# Side-Chain Preferences of a Minibinder Against a Bis(5'-nucleosyl)-tetraphosphatase

## The starting interface

The starting design, a 90-residue minibinder, rests two helices against a largely helical patch of an asymmetrical bis(5'-nucleosyl)-tetraphosphatase from TACK group archaea. All structures and binding outcomes described here come from computation, not experiment.

Target sequence: MLWKDVLKNMLKEYSAGAVLFGNFANNERKFLLLHYTSGHWDFPKGNVEAGETETETVKREIFEETGITDIRFVEGFVQPTFYKYKRGGSLVHKKVSFYLAQTATSSIKLSNEHQDFLWAECFSALTTLTYRSARDILVSADKFIKDRQKI

Starting design: QPSPNMSPSSRKAYRQLRELYELTRRQIRRRRRRRANGGGGGDDDDDNADDFEIILEYLLDRYPPADQPPEVQEAIEAVRAAIRELRALQ

Predicted starting complex, target first:
Amino acid sequence: MLWKDVLKNMLKEYSAGAVLFGNFANNERKFLLLHYTSGHWDFPKGNVEAGETETETVKREIFEETGITDIRFVEGFVQPTFYKYKRGGSLVHKKVSFYLAQTATSSIKLSNEHQDFLWAECFSALTTLTYRSARDILVSADKFIKDRQKI
Amino acid sequence: QPSPNMSPSSRKAYRQLRELYELTRRQIRRRRRRRANGGGGGDDDDDNADDFEIILEYLLDRYPPADQPPEVQEAIEAVRAAIRELRALQ
């Protein structure tokens, strides 16, 4: 057993989230961003719990964070991200899988883990998101939606 | 200042390019203040030139430069110049 394999396998976290969009009253595509109490803007996401699929996690986390229940996943879009961080002196290997989902619901009931929200068109979302990886995911999602609409 | 005869699409492109330019200029000023004050340690949370480049690439894909009036072309070049300036400060 290689020592580095033990380190890579000891602390792992799995999260799932979604680029959530809607075409509300003016039929303009808007994306949901959440302002986390840690100070960053990101998509809704959370840890995958035992016995959940990633899409079950997304449904649960979106409901818990926003009150939204009417999401429909866009088939064929999933974007994994990977990063490492330290927790209590241990190295954690984190994976977050981002799905693409649509809702007709614009009203938000925020959880206490978030201080604000924003429904934003793509440019405003790109300038609001804190992390480059989230911007890359949003560009991919916006393009994916456009390509499926065949315009 | 965009022409009053500019199409709605080109007016939107111009406004978004101006906003991106101002965000890039704000970051340039922030970095210059830190250098002038002797604070050598950068804040790793600061947006860098690559972050603004991603947003510019999005805008150019949505509003192809060849289709744009001179005012938008000039705005694109102003953003490119601001990004180059930011990159030189990193």

From the binder's first helix, Gln16, Glu19 and Leu20 lie against target Phe123, and Leu23 meets Thr127. From the second, Ile55, Tyr58 and Leu59 together cover target Cys122, Phe123, Leu126 and Thr127, while Ile54 leans on Arg132. Binder Asp47 and Asp51 form salt bridges with target Arg135. Each mutant is compared with the working design, the best one so far.

## The second helix and the Thr127 contact

When lysine is modelled in place of Asp61, the complex is destabilized. Asp61 has no persistent contact with the target, and the mutant cannot be placed with confidence, so the contacts leave the loss unexplained.

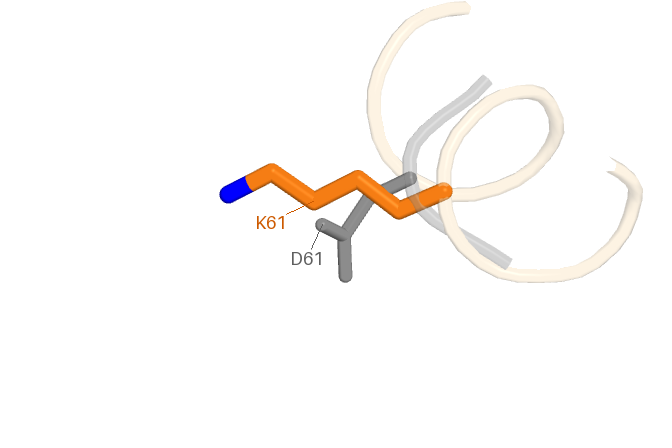
Lysine in place of Asp61, with no target residue near enough to draw; close-ups show old side chains in gray, new ones in orange and target residues in blue. Throughout, dashed lines are the polar contacts of just the one model drawn; the text counts only contacts that most of the models share.

The binder with methionine in place of Ile55 is predicted to be far weaker than the working design. Isoleucine packs against target Phe123, Leu126 and Thr127, whereas the mutant finds no reliable pose. A longer, flexible chain probably fits this site poorly.

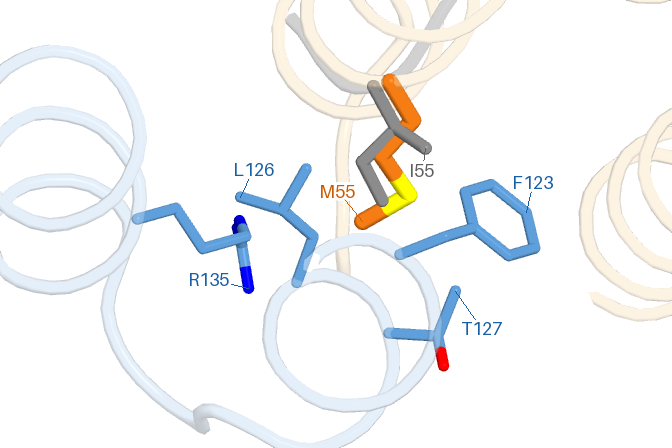
Methionine in place of Ile55, with target Phe123, Leu126, Thr127 and Arg135.

Histidine in place of Tyr58 sharply reduces predicted affinity. The tyrosine covers target Cys122, Phe123 and Leu126, and with histidine the binding pose becomes uncertain. The smaller, more polar ring may cover too little of this nonpolar surface.

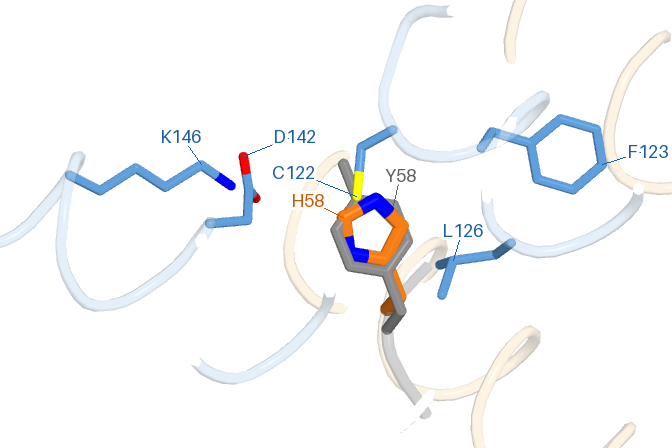
Histidine in place of Tyr58, with target Cys122, Phe123, Leu126, Asp142 and Lys146.

Modelling aspartate in place of Leu23 greatly destabilizes the complex. Leucine rests on target Thr127, but no dependable arrangement emerges for aspartate, which likely brings a poorly solvated charge into a packed contact.

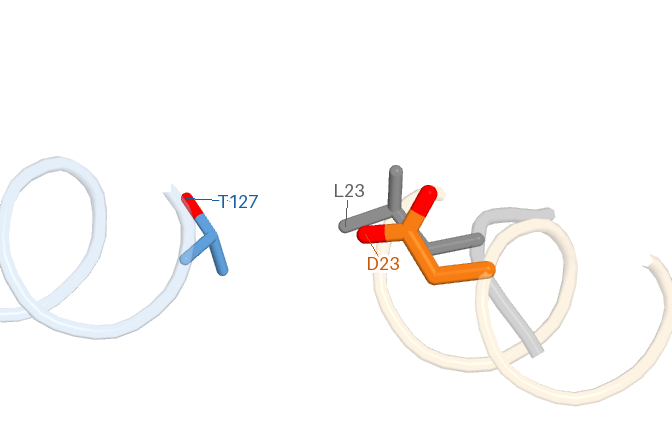
Aspartate in place of Leu23, beside target Thr127.

## The periphery and the residues facing Arg135

With glutamate in place of Arg29, the binder is predicted to be stronger, and this mutant becomes the working design. Neither side chain holds a steady target contact, and binder Lys12 loses its salt bridge to target Glu28. The contacts do not explain the gain, although reducing the positive charge of this arginine-rich helix may help.

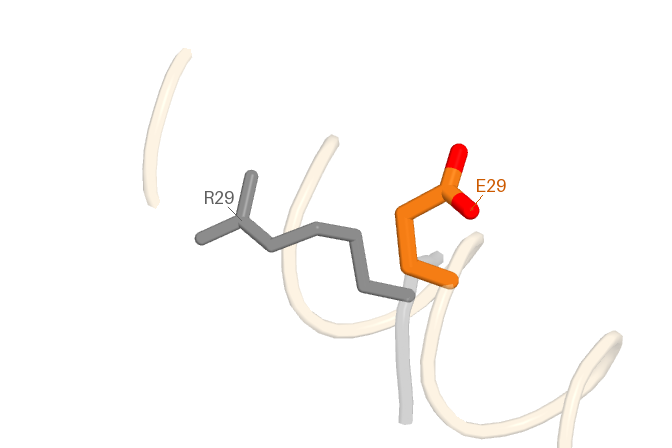
Glutamate in place of Arg29, with no target residue within drawing range.

Leucine in place of Ile54 enhances predicted affinity and is carried forward. Isoleucine packs against target Arg132 alone, while leucine also reaches Arg135, perhaps because its branch point lies further from the backbone. The gain comes even though binder Asn48 and Asp50 lose the hydrogen bond and salt bridge, respectively, that they make to Arg132 in the preceding design.

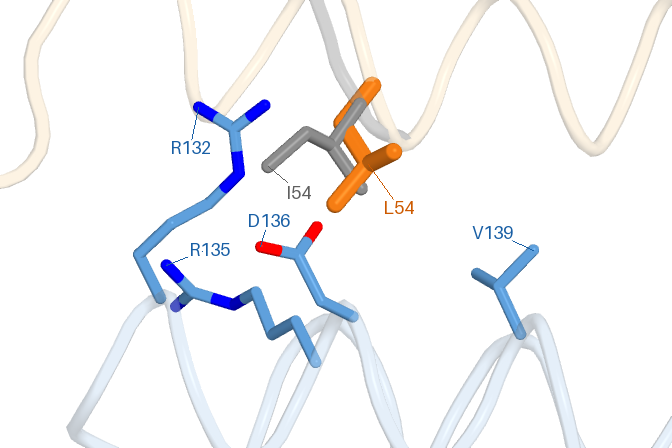
Leucine in place of Ile54, with target Arg132, Arg135, Asp136 and Val139.

When valine is modelled in place of Ile55, the complex is strongly destabilized. Valine keeps target Phe123 but loses Leu126 and Thr127, and added packing of binder Asp51 on Arg135 does not compensate. Taken with the methionine result, this suggests that the site needs both the reach and the shape of isoleucine.

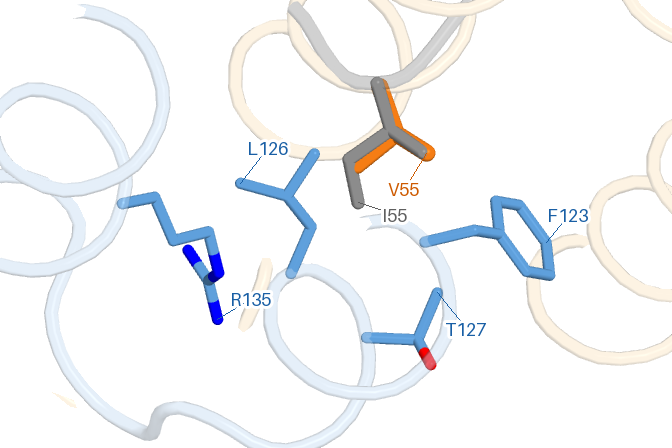
Valine in place of Ile55, with target Phe123, Leu126, Thr127 and Arg135.

## The first helix around Phe123

The binder carrying glutamine in place of Leu20 is expected to bind much more weakly. Both residues touch target Phe123, so the difference probably lies in chemistry: a polar amide is costlier to bury against the ring than a hydrocarbon.

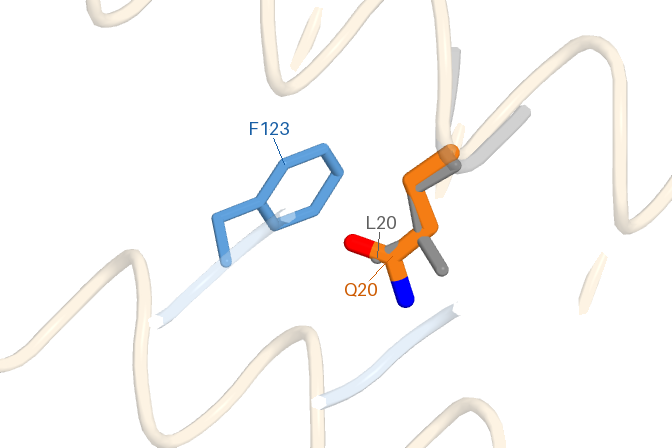
Glutamine in place of Leu20, beside target Phe123.

Phenylalanine in place of Gln16 greatly reduces predicted affinity. It packs on target Glu121 and Phe123 but gives up glutamine's hydrogen bond to Glu121. Binder Arg15, Glu19 and Tyr58 gain polar contacts with target Glu121, Ser124 and Asp142, respectively, yet Glu19 and Leu20 leave Phe123, and Leu54 leaves Arg135. The bulky ring appears to displace its neighbours.

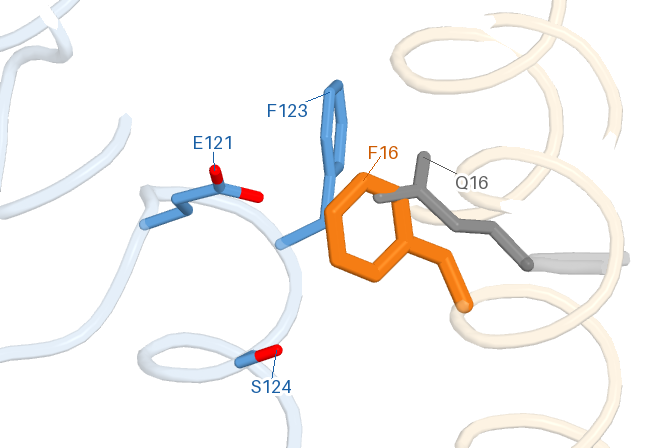
Phenylalanine in place of Gln16, with target Glu121, Phe123 and Ser124.

With glutamate modelled in place of Gln16, the complex is stabilized, and the mutation joins the working design. Packing on target Phe123 persists, while the hydrogen bond to Glu121 gives way to a close approach of like charges. Binder Lys12, however, gains a salt bridge to Glu121, which may outweigh that repulsion.

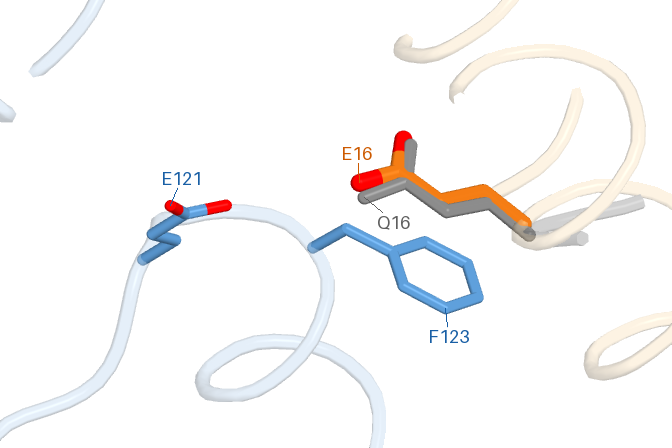
Glutamate in place of Gln16, with target Glu121 and Phe123.

The binder with lysine in place of Tyr21 is predicted to be comparable to the working design, which stays unchanged. Neither residue engages the target steadily, consistent with a position outside the interface.

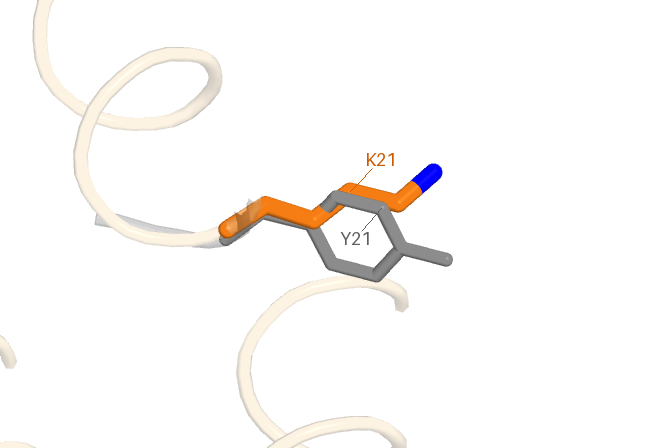
Lysine in place of Tyr21, with no target residue close enough to show.

## The second helix near Asp142 and Lys146

Tryptophan in place of Tyr58 is roughly neutral for predicted affinity and is not adopted. It preserves the packing on target Cys122, Phe123 and Leu126, and also touches and hydrogen-bonds to Asp142. Broad aromatic coverage seems to matter more than this additional bond.

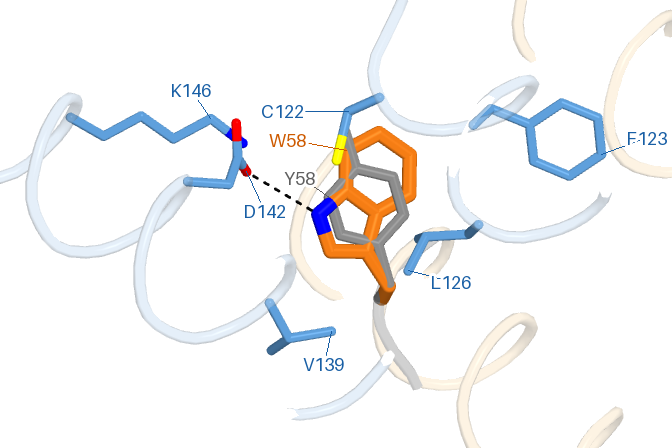
Tryptophan in place of Tyr58, with target Cys122, Phe123, Leu126, Val139, Asp142 and Lys146.

When alanine is modelled in place of Tyr58, the complex is severely destabilized. No trustworthy pose remains, presumably because a methyl group cannot span target Cys122, Phe123 and Leu126. Of the residues tried here, only the large aromatics suffice.

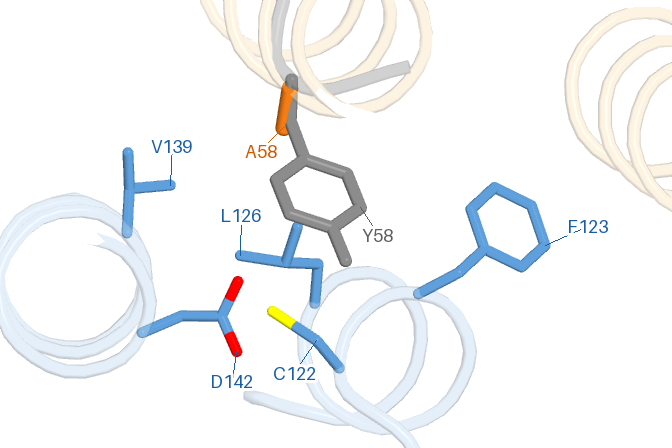
Alanine in place of Tyr58, laid onto the earlier design's pose, with target Cys122, Phe123, Leu126, Val139 and Asp142.

Given glutamate in place of Arg62, the binder is expected to bind about as well as before, and arginine is retained. Arginine sits near the like charge of target Lys146; glutamate forms a salt bridge with that lysine but approaches the negative Asp142. The two effects plausibly cancel.

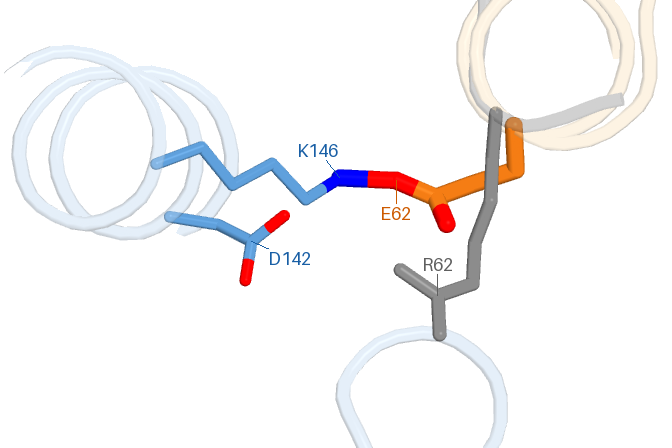
Glutamate in place of Arg62, with target Asp142 and Lys146.

## The Glu121 and Arg135 flanks

Isoleucine in place of Glu16 reduces predicted affinity by a wide margin. Glutamate packs on target Phe123 next to Glu121, whereas the mutant cannot be positioned reliably. Like phenylalanine, isoleucine may be too bulky and nonpolar for this charged rim.

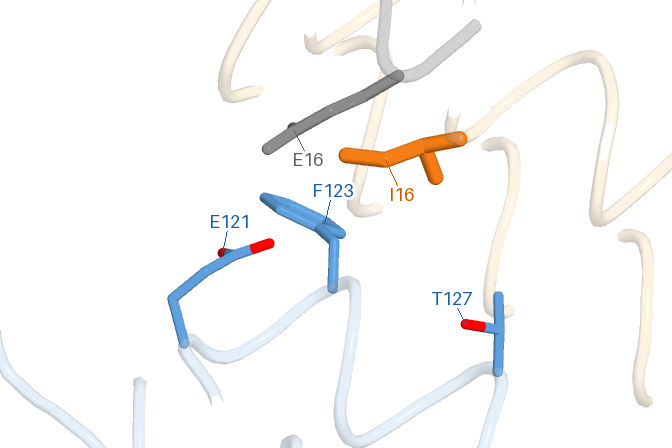
Isoleucine in place of Glu16, with target Glu121, Phe123 and Thr127.

Modelling tryptophan in place of Leu54 destabilizes the complex drastically. Leucine lies against target Arg132 and Arg135, but the mutant has no well-defined binding mode. The indole is probably too large for that space.

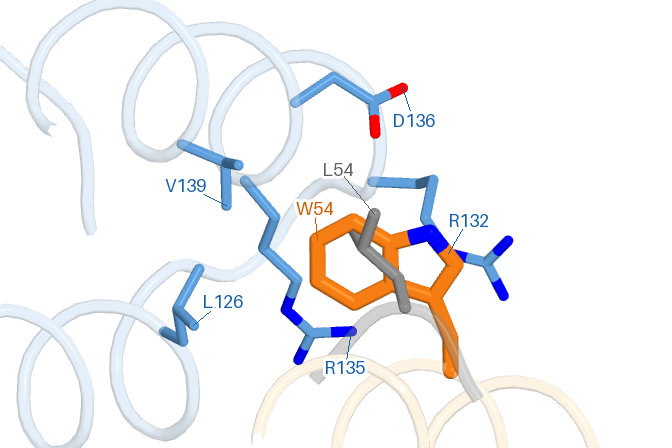
Tryptophan in place of Leu54, with target Leu126, Arg132, Arg135, Asp136 and Val139.

The binder with valine in place of Asp50 is predicted to be weaker. Aspartate only grazes target Arg132, and valine only grazes Thr127 and Arg135, but their surroundings change. Binder Asn48 gains packing on target Tyr131, Ala49 makes a backbone hydrogen bond to Arg135, and Leu54 trades Arg132 for Val139. Binder Asp47 and Asp51 lose their salt bridges to Arg135, a likely source of the decline.

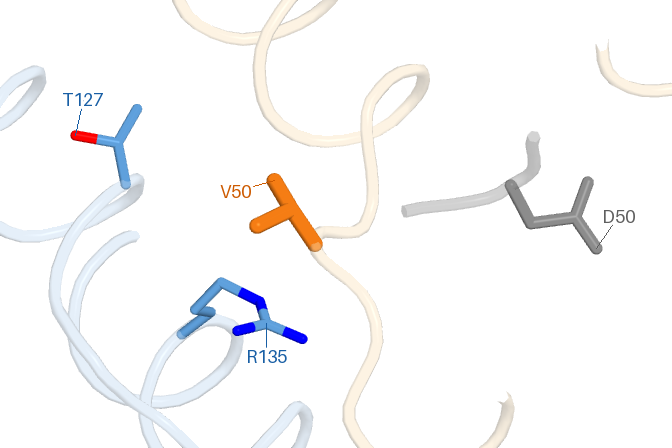
Valine in place of Asp50, with target Thr127 and Arg135 and the old binder laid onto the new pose.

Methionine in place of Glu16 lowers predicted affinity. It still packs on target Phe123 and removes the like-charge pairing with Glu121, but binder Lys12 loses its salt bridge to Glu121. Glutamate may therefore help by holding that lysine in position.

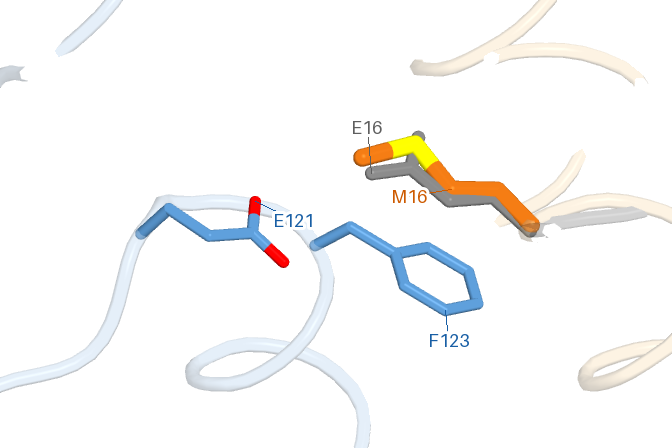
Methionine in place of Glu16, with target Glu121 and Phe123.

## The resulting interface and its requirements

The best design carries glutamate in place of Gln16, glutamate in place of Arg29 and leucine in place of Ile54. It is predicted to bind far better than the starting design, through a confidently modelled interface.

Final design: QPSPNMSPSSRKAYRELRELYELTRRQIERRRRRRANGGGGGDDDDDNADDFELILEYLLDRYPPADQPPEVQEAIEAVRAAIRELRALQ

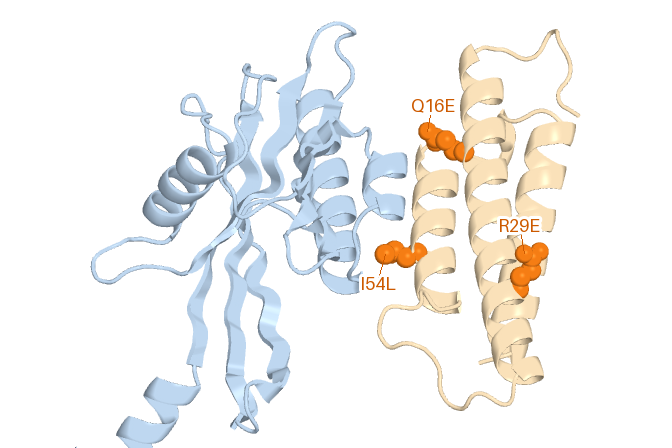
The final complex, with the target in pale blue, the binder in pale orange and the side chains that differ from the start as orange spheres.

The predictions favor close nonpolar packing over target Cys122, Phe123, Leu126 and Thr127. On the binder, this means leucine at 20 and 23, isoleucine at 55, and tyrosine or tryptophan at 58, supported by Glu19 and Leu59, which remain untested. They disfavor polar replacements at 20 and 23, a shorter or more flexible chain at 55, and smaller residues at 58.

On the flanks, the predictions favor charged partners. Binder Asp47 and Asp51 pair with target Arg135, and Asp51 also with Arg132, while position 54 suits leucine better than isoleucine or the much larger tryptophan. Near target Glu121, glutamate at binder position 16 alongside Lys12 is preferred, and hydrophobic residues at 16 are best avoided. Binder positions 21 and 62 tolerate the changes tried, whereas Glu29, Asp50 and Asp61 are worth keeping despite little or no direct contact with the target.